The target is basic phospholipase A2 PC17 from the sea krait Laticauda laticaudata. The binding site spans its N-terminal helix, a short helix nearby and the surrounding loops, and the binder is a helical minibinder of 92 residues.

Target sequence: NLIQFTYLIECANKGRRTSFNYADYGCYCGIGGSGTPVDKLDRCCKTHDECYAQAEKKGCYPKLTMYNYYCGEGGPYCNSKTECQRFVCDCDVRAADCFARYPYNNKNYNINTSKRCK

Starting binder: GLEEVRRLAREAGRVFAEMVEIFNERPGDEEARREIARKARRLKELMLQMARNPSYREFVEREKEAGNAAGSASPEGRALVGATLVAKSLLR

In silico complex, binder last:
Amino acid sequence: NLIQFTYLIECANKGRRTSFNYADYGCYCGIGGSGTPVDKLDRCCKTHDECYAQAEKKGCYPKLTMYNYYCGEGGPYCNSKTECQRFVCDCDVRAADCFARYPYNNKNYNINTSKRCK
Amino acid sequence: GLEEVRRLAREAGRVFAEMVEIFNERPGDEEARREIARKARRLKELMLQMARNPSYREFVEREKEAGNAAGSASPEGRALVGATLVAKSLLR
Repeated sequence: NLIQFTYLIECANKGRRTSFNYADYGCYCGIGGSGTPVDKLDRCCKTHDECYAQAEKKGCYPKLTMYNYYCGEGGPYCNSKTECQRFVCDCDVRAADCFARYPYNNKNYNINTSKRCK
Repeated sequence: GLEEVRRLAREAGRVFAEMVEIFNERPGDEEARREIARKARRLKELMLQMARNPSYREFVEREKEAGNAAGSASPEGRALVGATLVAKSLLR
């Protein structure tokens, strides 16, 4: 679920950033859902949005489904058992790892999505 | 002010946590689905109230800064992020 996702983000970033940093970034992170991604981090969010859409198409509920995970030395890890739990957890782990991989540009936080995300 | 936004954020987080609990404890239950839908509407109203509050942006910035310094979001901040993402999908 989305609360668990916030913990995975913190795990992958090793405490450097929290989910707040990604809740309103670019065109796709958090509140957006349209246009050309503004950078590689925003592409992570677009991919995550698409992963959730695929989960929903399969009959899963990615925002609410509880899955099993842990945070290890190498970052977040899924150990969920059902198909929906595994699929959704994988969406979230891939996004959290993706967020940690790419630079965070402060000028892409809280942009005017109405104007810039067409 | 800030204290009002903080109060609304706590309530939004509580509502979302209840939705998660109901969904995972009562899978496939039609009454549970209706209850989740009612809570989703409540969550949307709470988010709108927060967004109208002139202290909302300051609250978000303070929580973001505090979370970065601590390496972890506060319970109120984490709840707000989760609730925001759910409420966003309900607007679209």

All structures and binding effects described here come from prediction rather than experiment. Each round is compared with the reference, meaning the best design so far. Residues belong to the binder unless marked as the target's.

## Round 1: Arg57Leu

Arg57Leu leaves predicted binding essentially unchanged. On helix 3, Arg57 hydrogen-bonds to target Asn110, whereas leucine finds no lasting partner. That bond appears dispensable, or is offset by new contacts such as one from Asn68 to target Asn21. The starting design remains the reference.

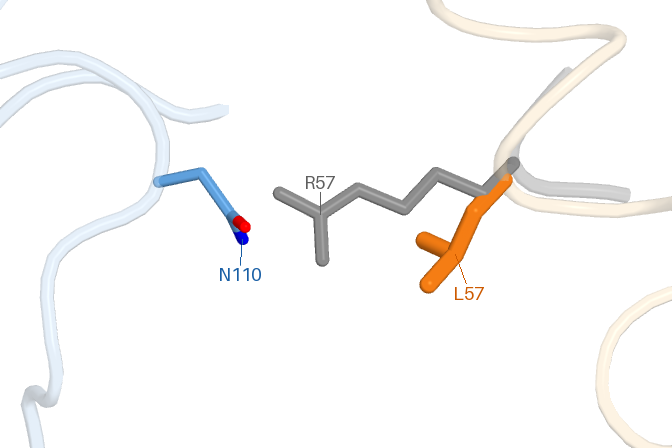
Arg57Leu near target Asn110, with the old side chain in gray, the new one in orange and the target in blue. Dashes in these pictures mark polar contacts in a single prediction; the description keeps to bonds found in a majority of the models.

## Round 2: Ser72Asn

With Ser72Asn, computed binding goes down slightly. This loop serine hydrogen-bonds to target Glu10, while asparagine only grazes target Glu10 and Thr18. Arg78 also loses its bond to target Tyr7. The longer amide probably cannot reproduce the hydroxyl's geometry, and serine stays.

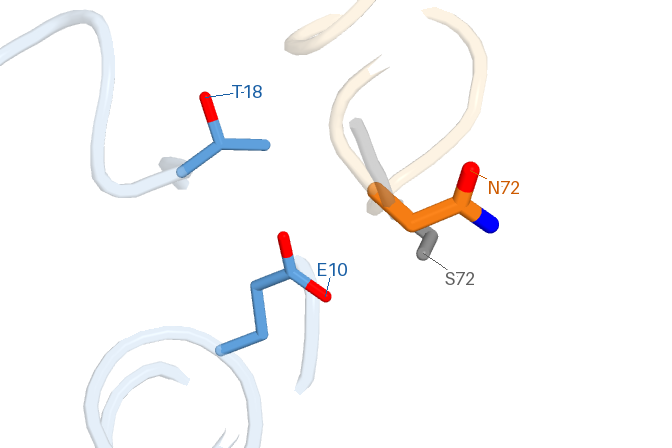
Ser72Asn beside target Glu10 and Thr18.

## Round 3: Gly82Asn

The Gly82Asn variant is predicted to bind more tightly. Glycine on helix 4 hardly reaches target Leu2, but asparagine rests against target Leu2 and Ile3. The likely benefit is filled space, since even a polar side chain can supply close packing. This variant becomes the reference.

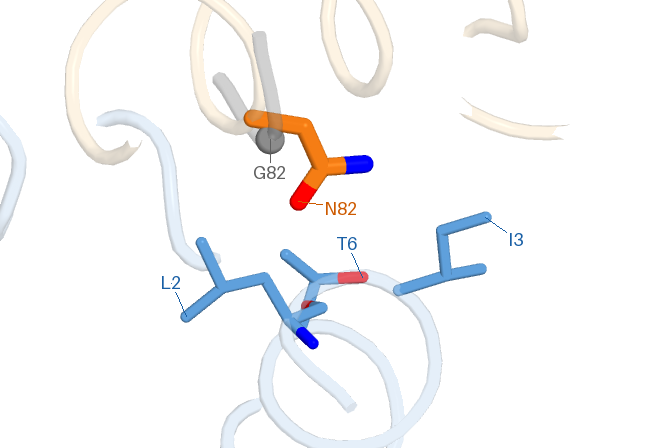
Gly82Asn with target Leu2, Ile3 and Thr6.

## Round 4: Val60Met

Val60Met makes little difference to computed binding. Either side chain at this helix 3 position lies against target Phe20, suggesting that valine already provides the useful hydrophobic contact. Several contacts appear elsewhere without a net benefit, and valine is retained.

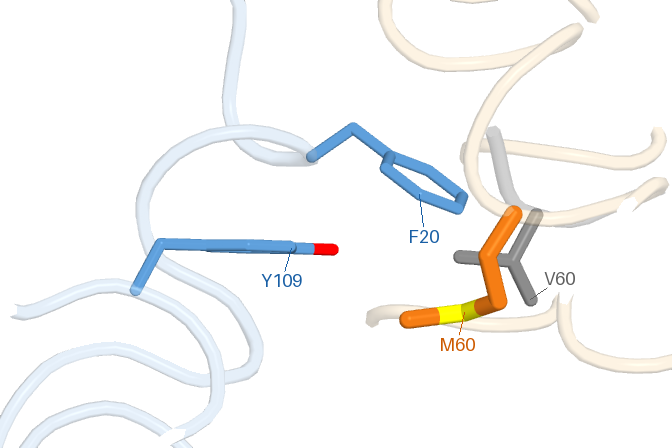
Val60Met next to target Phe20 and Tyr109.

## Round 5: Gly67Leu

Predicted binding is sharply reduced by Gly67Leu. The helix 3 glycine just skims target Thr18, while leucine presses against target Thr18 and Phe20. Meanwhile, Val60 and Lys64 lose target Phe20, and Lys64 also loses target Tyr109. The added bulk may act as a wedge, displacing neighbours that were already well placed. Glycine stays.

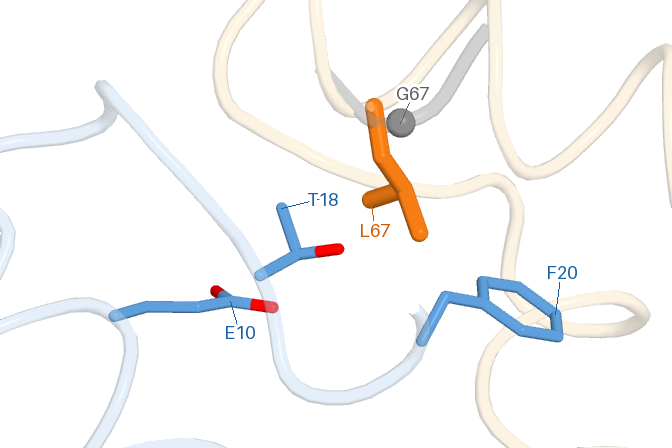
Gly67Leu with target Glu10, Thr18 and Phe20.

## Round 6: Phe16Asp

With Phe16Asp, the design is predicted to bind more weakly. From helix 1, phenylalanine nestles among target Leu2, Ile3 and Leu64. Aspartate keeps only a faint contact with target Ile3, and Asn82 and Leu85 both lose target Leu2. A short, charged group is presumably a poor match for this greasy patch, and the substitution is dropped.

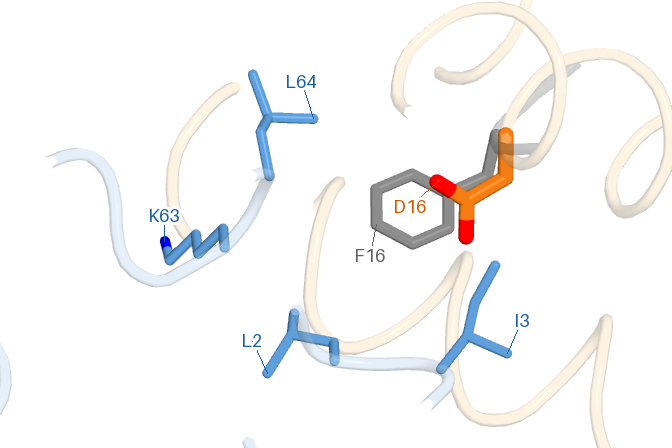
Phe16Asp among target Leu2, Ile3, Lys63 and Leu64.

## Round 7: Ala73Arg

Computed binding goes down with Ala73Arg. The alanine backbone hydrogen-bonds to target Glu10, whereas arginine merely brushes target Thr18. Neighbouring Ser72 loses its own bond to target Glu10. The loop seems to surrender its polar attachment for too little in return, despite new contacts along helix 3. The reference is unchanged.

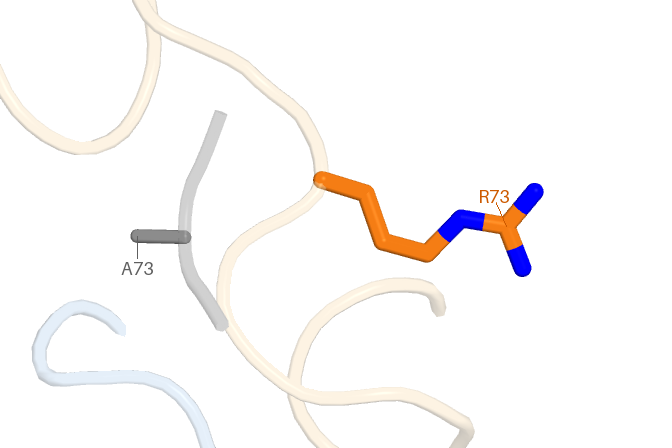
Ala73Arg, with the old binder superimposed on the new pose and no target residue near enough to draw.

## Round 8: Asn24Trp

Asn24Trp is predicted to bind about as well as the reference. On helix 1, asparagine hydrogen-bonds to the backbone of target Leu64 and Met66. Tryptophan gives up those bonds but still leans on target Met66, while Arg33 picks up target Tyr61. Gains and losses may cancel, and asparagine is kept.

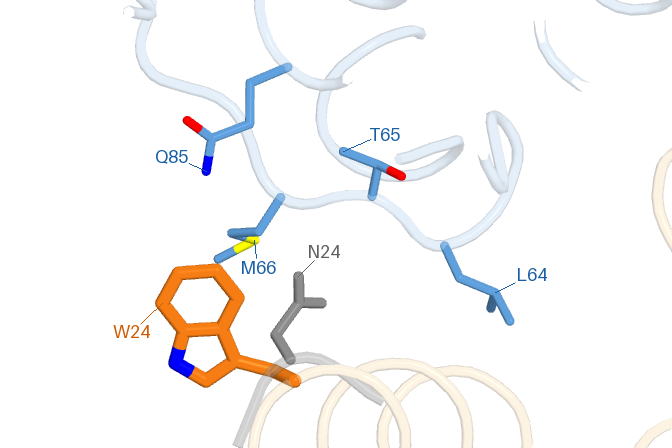
Asn24Trp alongside target Leu64, Thr65, Met66 and Gln85.

## Round 9: Val86Ala

Predicted binding holds steady with Val86Ala. Both residues make only marginal contact with target Leu2 and Lys63, so this helix 4 side chain probably contributes little. The reference keeps valine.

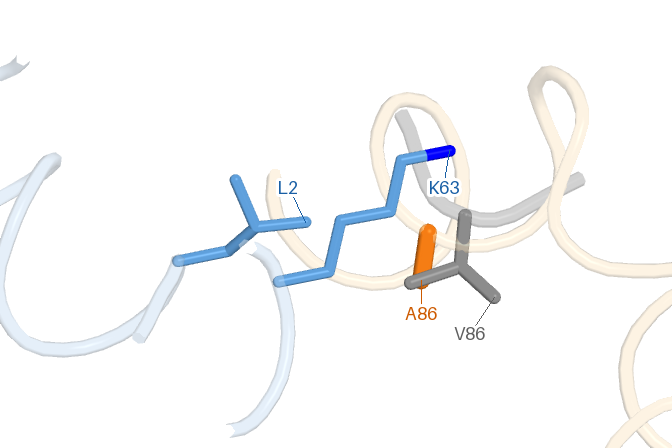
Val86Ala near target Leu2 and Lys63.

## Round 10: Ala17Ile

The Ala17Ile variant is predicted to bind worse. Like alanine, isoleucine on helix 1 scarcely meets target Ile3, so the local contacts do not explain the result. Farther away, Lys88 loses its bonds to the backbone of target Gly30 and Gly32, which may reflect a shift in how the binder sits. Alanine stays.

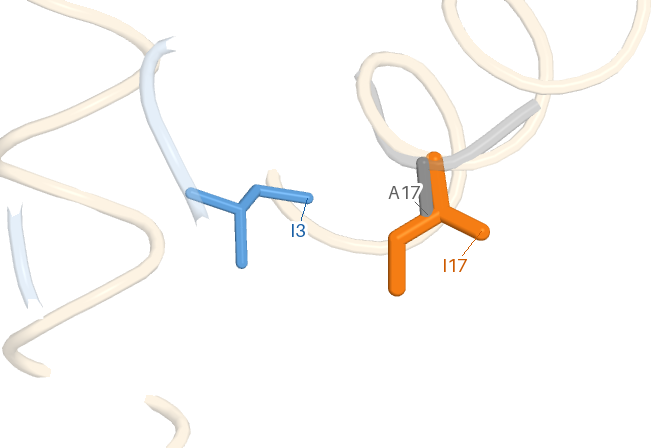
Ala17Ile beside target Ile3.

## Round 11: Asn68Glu and Val81Ala

Together, Asn68Glu and Val81Ala reduce predicted binding. On helix 3, Glu68 turns a loose approach to target Asn21 into a hydrogen bond. On helix 4, Ala81 largely withdraws from target Ser19, Phe20 and Ala23, which valine covered. Lost hydrophobic packing is a plausible cause, but this round cannot separate the substitutions. Neither is kept.

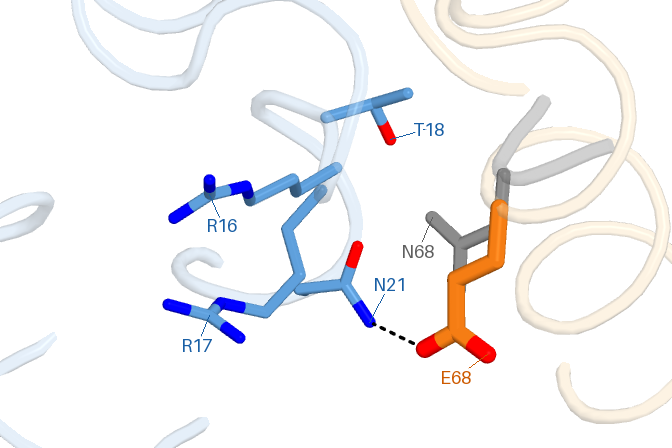
Asn68Glu with target Arg16, Arg17, Thr18 and Asn21.

## Round 12: Arg62Glu

Computed binding goes up slightly with Arg62Glu. Neither residue at this helix 3 position has a persistent target contact, although the Val86 backbone gains a hydrogen bond to target Lys63. A more negative binder might suit this basic target, but the contacts give no direct explanation. Glu62 joins Asn82 in the reference.

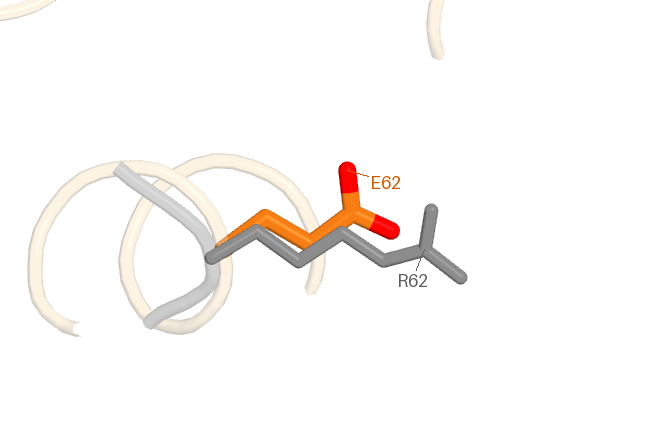
Arg62Glu, with no target residue close enough to show.

## Round 13: Ala17Phe

Ala17Phe has no appreciable effect on predicted binding. The ring makes fuller contact with target Ile3 than alanine does, while Arg57 loses its bond to target Asn110. Since phenylalanine is tolerated, size alone is unlikely to explain round 10, where isoleucine's branching near the backbone may have mattered. Alanine is retained.

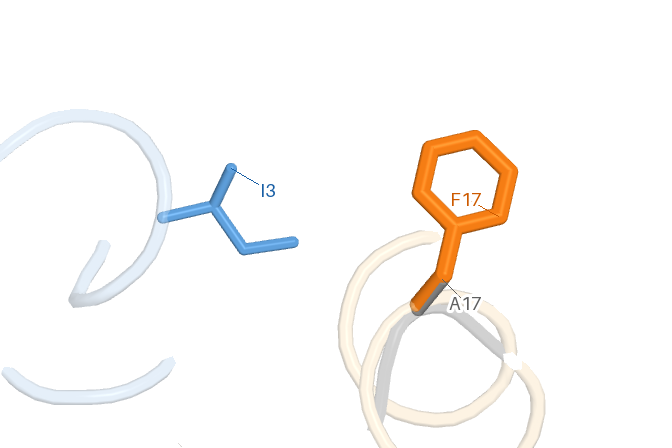
Ala17Phe next to target Ile3.

## Round 14: Asn68Asp

With Asn68Asp, computed binding stays level, and asparagine remains. Aspartate replaces a glancing contact with a hydrogen bond to target Asn21, much as glutamate did. Tolerance of an acid here points toward Val81Ala as the liability in round 11, although aspartate and glutamate need not behave alike.

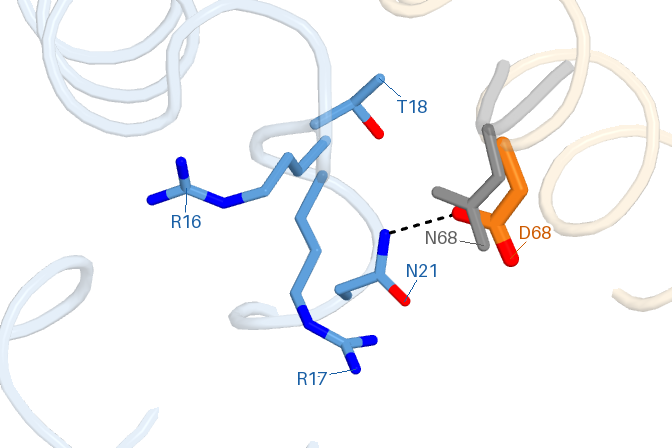
Asn68Asp with target Arg16, Arg17, Thr18 and Asn21.

## Round 15: Ala73Leu and Val86Ala

Predicted binding is improved when Ala73Leu and Val86Ala are combined. Leu73 settles against target Thr18 and Phe20, while positions 72 and 73 give up their bonds to target Glu10. Ala86 loses the backbone bond to target Lys63 and remains peripheral.

Val86Ala alone was neutral on an earlier reference, making leucine the likelier contributor. Arginine at position 73 lost the same loop bonds, but leucine appears to repay that loss with hydrophobic packing. Both substitutions are carried forward.

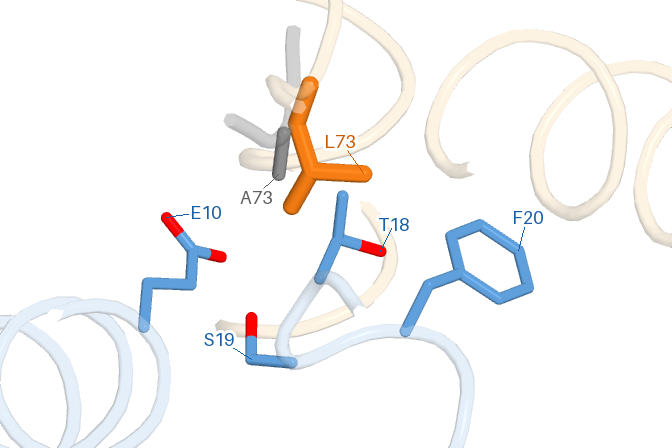
Ala73Leu with target Glu10, Thr18, Ser19 and Phe20.

## The final design and what the target wants

The best design overall carries Arg62Glu, Ala73Leu, Gly82Asn and Val86Ala, and is predicted to bind far more tightly than the start, with a confidently modelled interface.

Final binder: GLEEVRRLAREAGRVFAEMVEIFNERPGDEEARREIARKARRLKELMLQMARNPSYREFVEEEKEAGNAAGSLSPEGRALVNATLAAKSLLR

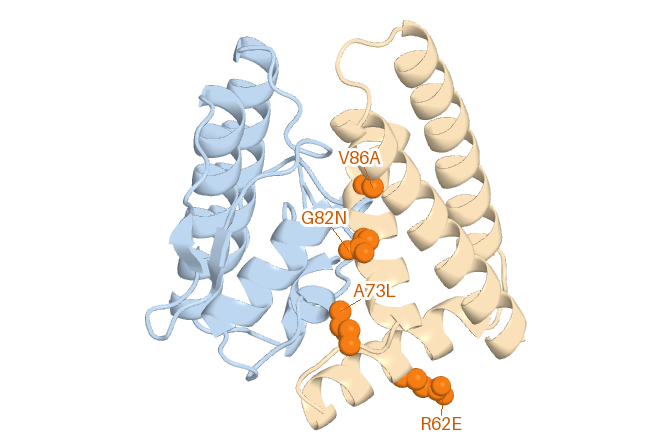
The final complex, with the target in pale blue, the binder in pale orange and side chains that differ from the start as orange spheres.

The predictions favor covering two hydrophobic patches. At target Leu2, Ile3 and Leu64, they favor a large nonpolar residue such as Phe16 and a space-filling side chain such as Asn82, with Val20, Phe23 and Leu85 alongside. Around target Phe20, they favor nonpolar side chains at positions 60, 73 and probably 81, accompanied by Leu80.

Polar contacts border these patches in the final model. Arg78 forms a salt bridge with target Glu10, and Lys88 reaches target Asp49 and the backbone of target Tyr28 and Gly30, though neither binder position was varied. Glutamate at position 62 offers a small predicted benefit, while positions 24, 57, 68 and 86 tolerate the single substitutions tried.

Above all, the predictions argue against bulk at position 67, where glycine seems to leave room for its neighbours to pack. They also disfavor aspartate at 16, isoleucine at 17, arginine at 73 and, mildly, asparagine at 72.